# Minibinder mutations against a CoA-binding domain-containing protein from Pseudomonadota

Target sequence: MSVLVHKGTRVLCQGFTGKQGTFHCQQALDYGTDIVGGVTPGKGGTHHLDRPVFDTVAEAAAAVRPDASVIYVPAPMAADAILEAAAAGIRLVVCITEGIPVADMLRVKALLPATTRLIGPNCPGITASGSWSASPRASRWPTCCASRRCCRPPPAS

Starting binder: GSNYSEEEYIEIAAVALAEEYEDEEEREEVADEFYEFYKKPGFKIKSMPDAFNLLLIFIVNVLP

Here is the predicted structure of the unmutated complex.
């Protein structure tokens, strides 16, 4: 199995000081996850959840050397956040943000380097290629998340 | 967010993880391990962010 991550993985949170970032990072910390810091532009030099906050992923990477990033950045900015993490050499990105425009995710797929693995987001399905007539449950899988054949398809086997 | 059941949210997250594996046996194994992790008490999944946060916790703390 390719090295996705390993125990002791250092996790950076983008969108760290927002409601979603706060709630979910606290849950992860309570479990023992190594959240080493977070990124919220304009709040660099502060602390949140007893972890340092940085203005950019590049600054965070230099300071806390994260292996992975989790993204709670609002939908209009999420694609840039994914690419920022990749540009900083982060090998695993988990993007949790909902509602990211399909065009933005197509840009991410075109530009994401092979050295960065991206899990998520659950983006809206490609309406033209996702079949407007298909069952609503089957057709709501984002293209970047799974092929329709991999997402709990109808019983066929 | 979406209006899925808790199980459906977890299913979406499990598939997202499995998609990162090329080998079908590995895909099945990792998805099964995530489901077993989810079954442990203490997780409340009411949205896709909840499910993906659980996935993050699983990936960084549980996967070998």
């Amino acid at each position: 199995m390719s090295v996705l991550v390993h125990k002791g993985t250092r996790v950076l949170c983008q969108g760290f000081t927002g409601k979603q970032g706060t709630f979910h990072c606290q849950q992860a910390l309570d479990y023992g996850t190594d959240i080493v810091g977070g990124v919220t532009p304009g709040k660099g030099g502060t602390h949140h959840l007893d972890r340092p906050v940085f203005d950019t992923v590049a600054e965070a990477a230099a300071a806390v050397r994260p292996d992975a990033s989790v993204i709670y950045v609002p939908a209009p900015m999420a694609a840039d956040a994914i690419l920022e993490a990749a540009a900083a050499g982060i090998r695993l990105v988990v993007c949790i943000t909902e509602g990211i425009p399909v065009a933005d995710m197509l840009r991410v797929k075109a530009l994401l380097p092979a050295t960065t693995r991206l899990i998520g987001p659950n983006c809206p399905g490609i309406t033209a290629s996702g079949s407007w007539s298909a069952s609503p449950r089957a057709s709501r899988w984002p293209t970047c998340c799974a092929s329709r054949r991999c997402c709990r398809p109808p019983p066929a086997s | 967010g979406s209006n899925y059941s808790e199980e459906e949210y977890i299913e979406i997250a499990a598939v997202a993880l499995a998609e990162e594996y090329e080998d079908e046996e590995e895909r099945e194994e990792v998805a099964d391990e995530f489901y077993e992790f989810y079954k442990k008490p203490g997780f409340k999944i009411k949205s896709m962010p909840d499910a993906f946060n659980l996935l993050l916790i699983f990936i960084v703390n549980v996967l070998p």

All structures and outcomes here are computed predictions, not experimental measurements.

## Step 1: L56F

The L56F variant is a better predicted binder than its parent, the best design so far. In binder helix 3, leucine touches target V11 and V70. Phenylalanine keeps these and reaches A28 and V94, so the larger ring probably fills this hydrophobic patch more completely. The binder also shifts, bringing its I59 against target I119. L56F carries forward.

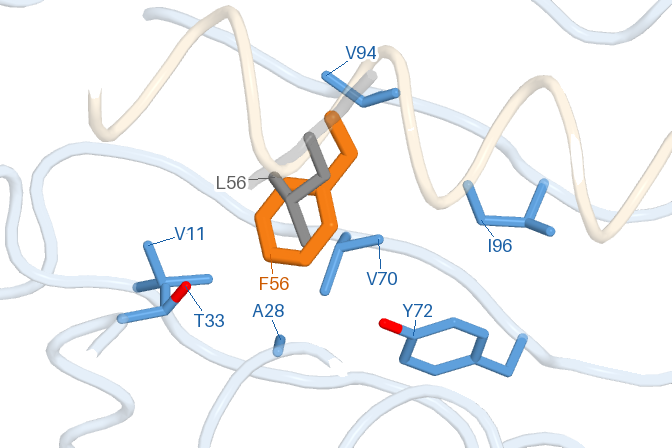
L56F with target V11, A28, V70 and V94, showing the old side chain in gray, the new in orange and the target in blue. Dashes in these pictures mark polar contacts in a single prediction; the text goes by what most predictions agree on, which may be fewer bonds.

## Step 2: N53F

With N53F, the binder is expected to bind about as tightly. The helix 3 asparagine hydrogen-bonds to target Y72 and the H24 backbone, whereas phenylalanine lies against H24, Q27 and A28. The added packing seems to offset the lost bonds. The parent stays.

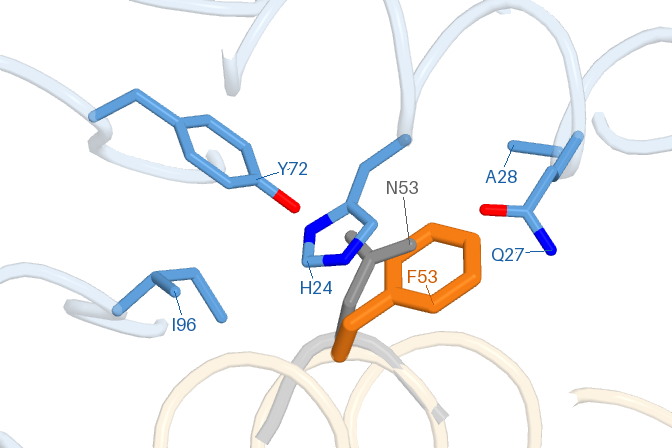
N53F with target H24, Q27, A28 and Y72.

## Step 3: F56I

For F56I, predicted binding deteriorates sharply. Isoleucine still touches target V70 and V94 but loses V11 and A28. Hydrophobicity alone appears insufficient: a shorter, β-branched side chain probably cannot span the patch. F56 stays.

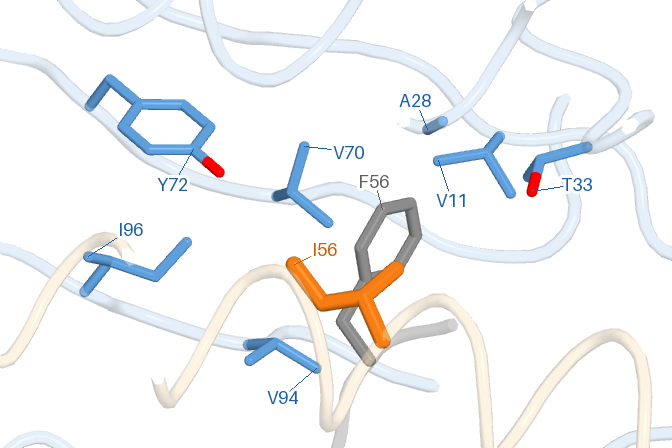
F56I with target V11, A28, V70 and V94.

## Step 4: E33D+N61H

Compared with the parent, E33D+N61H produces much looser predicted binding. Binder position 33, in helix 2, has no stable target contact with either residue. In helix 3, H61 keeps the asparagine's contact with target Y31 and hydrogen bond to T33, and adds G32. These contacts do not explain the loss, and neither mutation is isolated. Both are dropped.

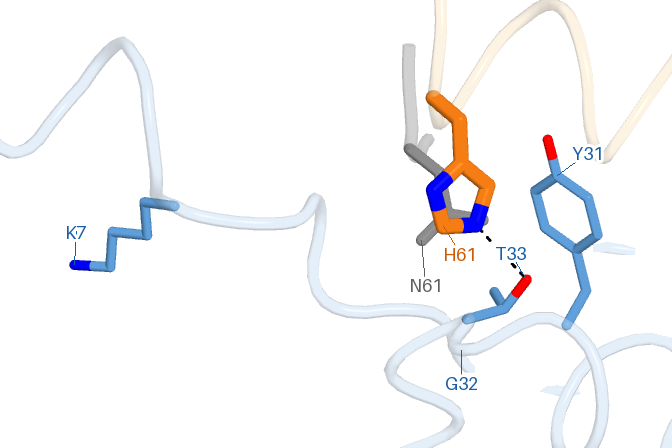
N61H with target Y31, G32 and T33.

## Step 5: F37Y+P49L

The F37Y+P49L variant is a far worse predicted binder. In the parent, F37 in helix 2 rests against target Y31, and P49 in helix 3 meets target E98. The variant has no reliable modelled placement on the target, so its contacts cannot be read. Either the added hydroxyl or the loss of proline's rigidity could be responsible. Neither mutation is kept.

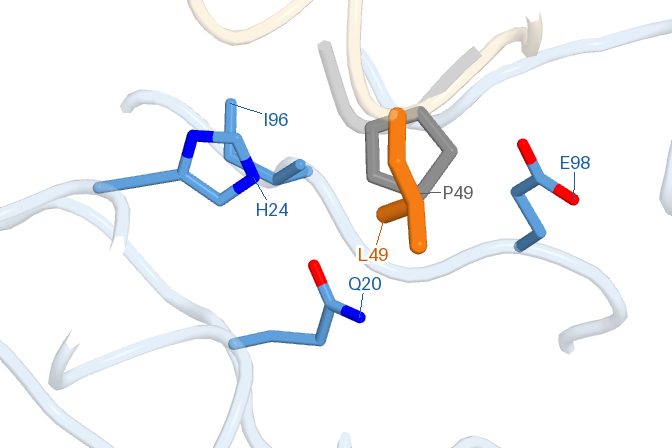
P49L with target H24, I96 and E98.

## Step 6: F37I

With F37I, the binder is expected to bind far less tightly. Again, no dependable binding arrangement emerges, this time after a single mutation. The phenylalanine ring may be needed to meet target Y31, to support the binder's own fold, or both. F37 stays.

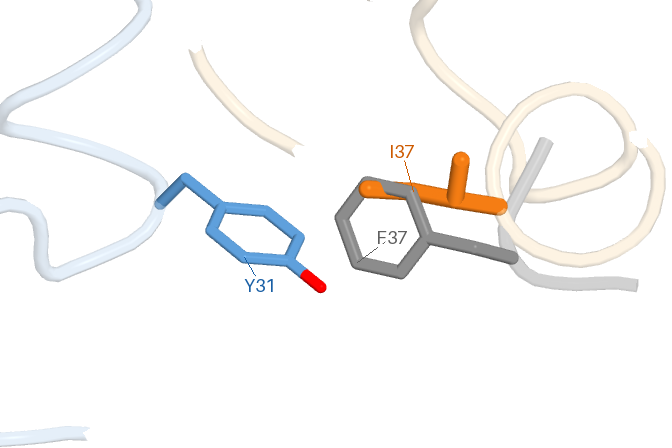
F37I with target Y31.

## Step 7: E8S+L63K

For E8S+L63K, predicted binding deteriorates. Neither binder position, 8 in helix 1 or 63 in the terminal loop, holds a lasting target contact before or after. The pair makes the binder more positive, but the contacts offer no explanation. Both are dropped.

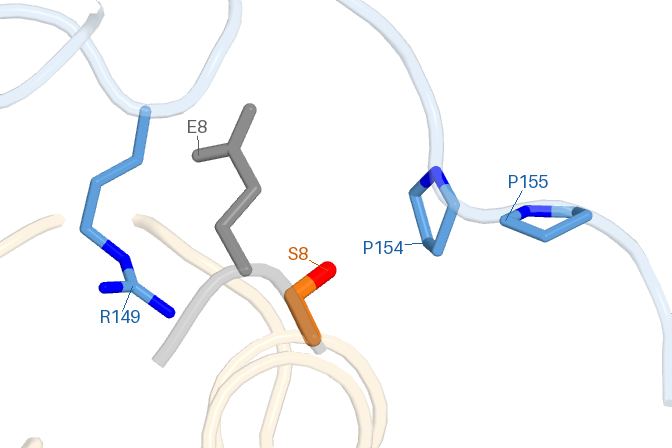
E8S with target R149, P154 and P155.

## Step 8: N61Q

N61Q produces much looser predicted binding than the parent. Glutamine still touches target Y31 but loses T33, including the hydrogen bond. Its extra methylene may misplace the amide. Since H61 keeps that bond in a poorly performing pair, the bond alone is no guarantee. N61 stays.

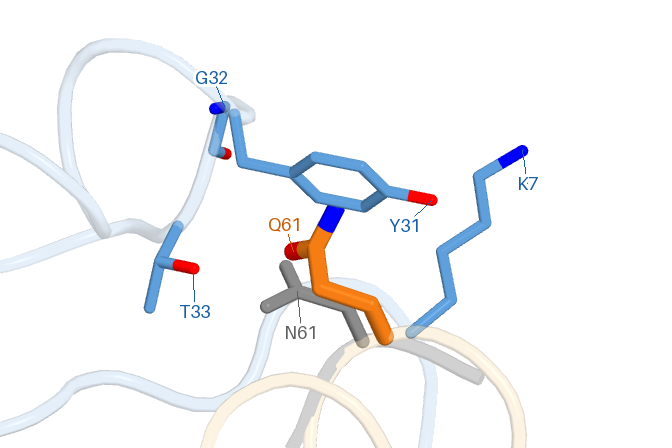
N61Q with target Y31, G32 and T33.

## Step 9: E20H

The E20H variant is a better predicted binder. In binder helix 1, glutamate forms a salt bridge with target R117 and touches I119. Histidine still contacts both, and replaces the salt bridge with hydrogen bonds to R117, S129 and the L118 backbone. A ring that both donates and accepts hydrogen bonds seems to suit this site better than a negative charge. E20H joins the parent.

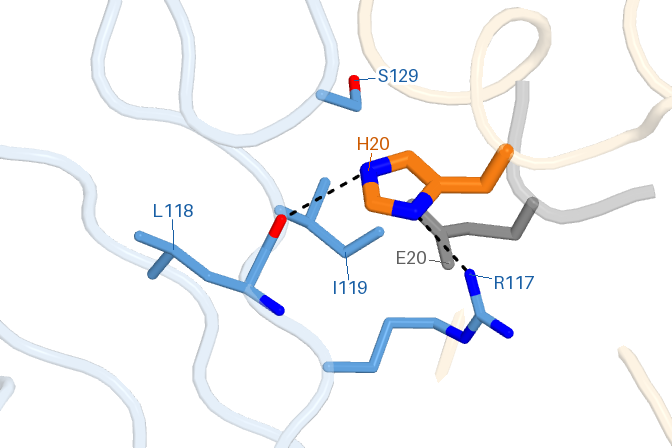
E20H with target R117, L118, I119 and S129.

## Step 10: Y21F

With Y21F, the binder is expected to bind about as tightly. In this parent, the loop residue has no persistent target contact, and phenylalanine makes none either, so the hydroxyl appears dispensable. The parent is unchanged.

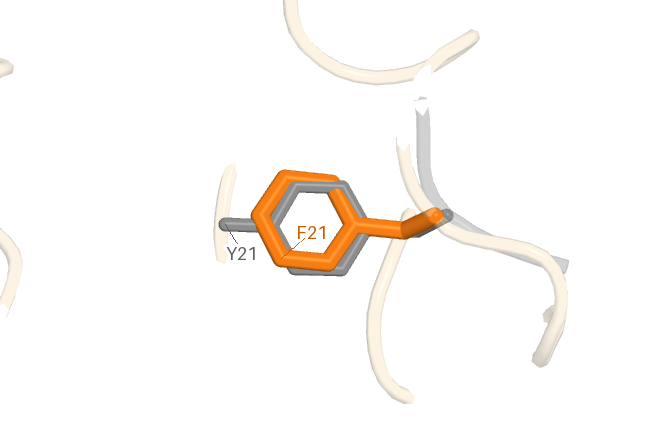
Y21F, with no target residue close enough to draw.

## Step 11: E28V

For E28V, predicted binding holds steady. Neither side chain at this position in binder helix 2 engages the target consistently, which may be why removing the charge matters little. It is not kept.

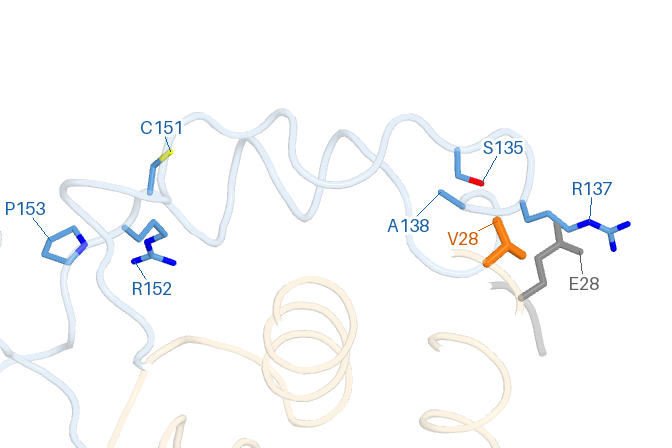
E28V with target R137, R152 and P153.

## Step 12: F56L

Compared with the parent, the reversion F56L produces looser predicted binding. Leucine retains target V11 and V70 but gives up A28 and V94, and binder I59 loses target I119. This mirrors step 1 and supports the need for a large ring here. F56 stays.

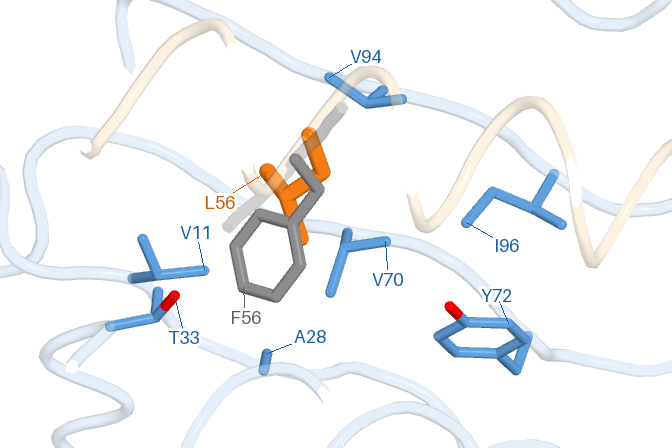
F56L with target V11, A28, V70 and V94.

## Step 13: F52N

The F52N variant is a worse predicted binder. The helix 3 phenylalanine lies against target I96, G120 and N122. Asparagine hydrogen-bonds to N122 and the I96 backbone but loses G120. The new bonds apparently do not repay the lost nonpolar surface and the cost of stripping water from an amide. F52 stays.

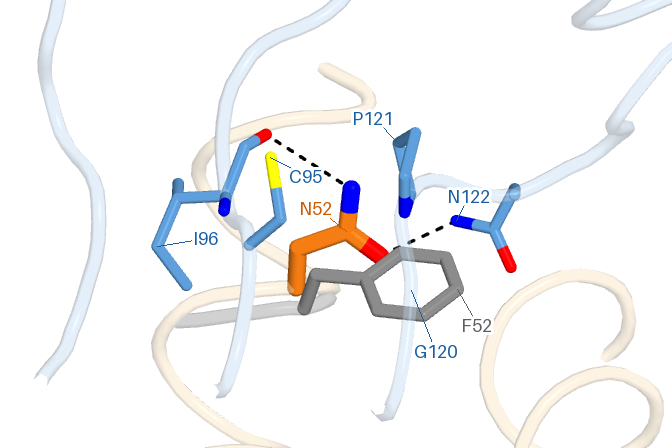
F52N with target I96, G120 and N122.

## Step 14: P41E+N53F

With P41E+N53F, the binder is expected to bind more tightly. In helix 2, E41 reaches target Y31, where proline has no stable contact. F53 again trades hydrogen bonds for packing against target H24, Q27 and A28. Binder D50 gains a hydrogen bond to H24, perhaps compensating, while F56 leaves A28.

N53F alone makes little difference on an earlier parent, but P41E is never tested alone, so the gain belongs to the pair. Both carry forward.

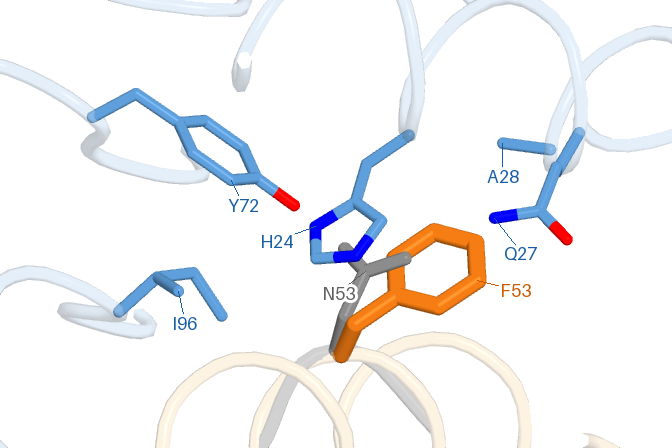
N53F with target H24, Q27, A28 and Y72.

## Step 15: E22D

For E22D, predicted binding holds steady. The mutation shortens an acidic side chain in a binder loop that, at this position, stays clear of the target. E22 remains.

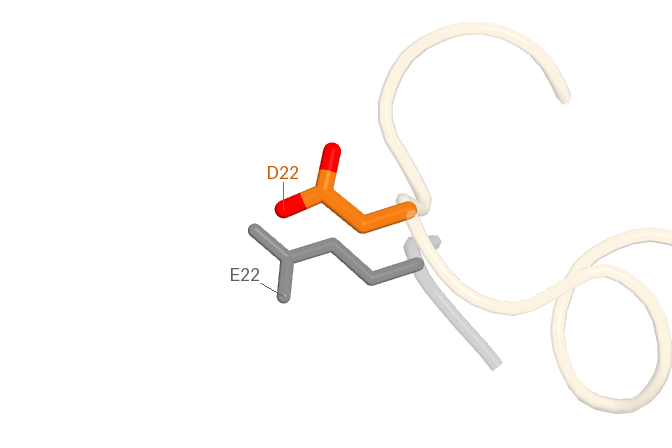
E22D, with no target residue near enough to show.

## Step 16: F53L+L55I

F53L+L55I produces much looser predicted binding than the parent. L53 keeps target H24 and Q27 but loses A28, while position 55, also in helix 3, only grazes target I119 with either residue. Binder N61 also loses packing against target T33. Reduced coverage at 53 or a β-branched residue in the helix could contribute, and the two cannot be separated. Both are dropped.

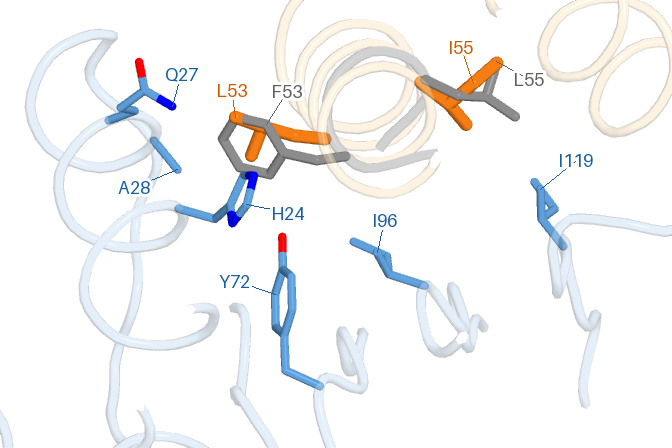
F53L+L55I with target H24, Q27, A28 and I119.

## Step 17: V15E

The V15E variant is predicted to be about as good a binder as the parent. Valine in helix 1 has no regular target contact, and glutamate merely brushes target W132, probably too lightly to matter. V15 remains.

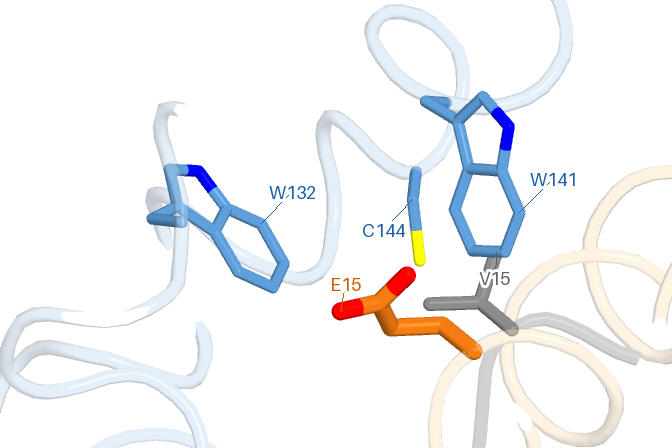
V15E with target W132, W141 and C144.

## Step 18: S2T+F53K

With S2T+F53K, the binder is expected to bind far less tightly. In the N-terminal loop, T2 loses serine's faint contact with target E98. K53 hydrogen-bonds to target H24 and Q27 but loses A28, and the bond from binder D50 to H24 disappears. Placing a charge where the ring sits is a plausible cause, although S2T cannot be excluded. Neither is kept.

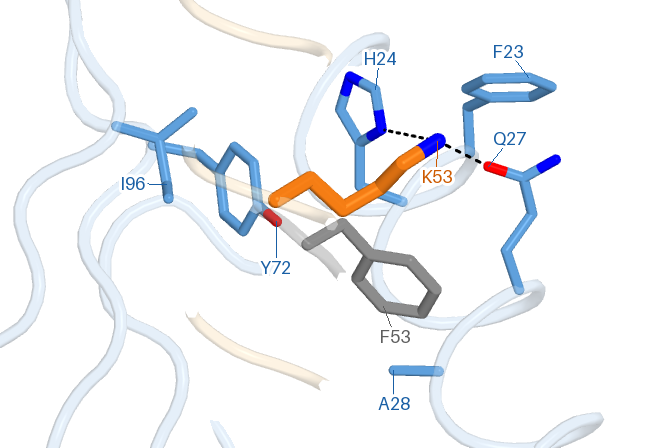
F53K with target H24, Q27 and A28.

## Step 19: A31I

For A31I, predicted binding holds steady. In this parent, A31 in binder helix 2 has no lasting target contact, and the bulkier isoleucine gains none. A31 remains.

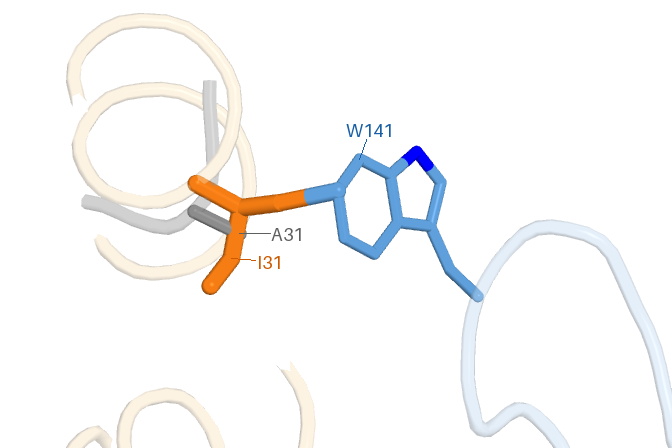
A31I with target W141.

## The resulting design: E20H+P41E+N53F+L56F

The best design is the step 14 variant. It is predicted to bind far better than the starting binder, and its interface is modelled with confidence.

Final binder: GSNYSEEEYIEIAAVALAEHYEDEEEREEVADEFYEFYKKEGFKIKSMPDAFFLLFIFIVNVLP

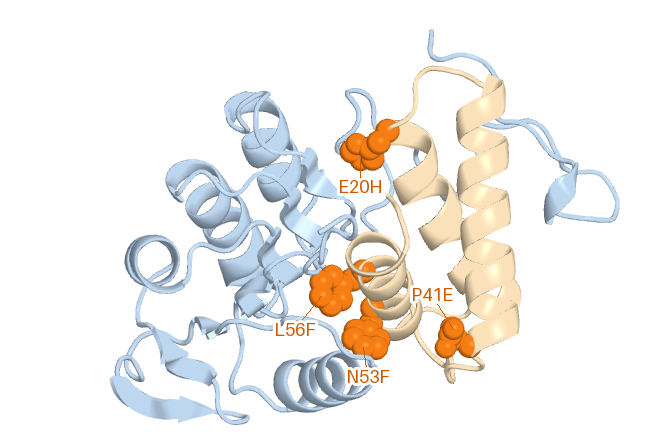
The final complex, with the target in pale blue, the binder in pale orange and the side chains that differ from the start as orange spheres.

## What this target wants

The predictions favor a largely hydrophobic face on binder helix 3. Position 56 has the strongest evidence: against target V11, V70 and V94, phenylalanine outperforms both leucine and isoleucine. At 52, beside target G120 and N122, phenylalanine is preferred to asparagine. F53 covers target H24, Q27 and A28, with D50 hydrogen-bonding to H24, though its advantage over asparagine appears only together with P41E. Binder I57, I59 and V60 extend this face but are untested.

Target Y31 is a second focus, contacted by binder F37, E41, F43, I57 and N61. Here the predictions favor phenylalanine at 37 and the short amide of asparagine at 61, which hydrogen-bonds to target T33. Near target R117 and L118, histidine at binder position 20 is favored over glutamate, despite the lost salt bridge.

The predictions argue against smaller side chains at 56, isoleucine at 37, asparagine at 52 and glutamine at 61. F37Y, P49L, N61H, F53L and F53K also deserve caution, although each is tested only in a pair. The single mutations at binder positions 15, 21, 22, 28 and 31 change little, but E8S+L63K shows that positions without target contacts can still carry a predicted cost.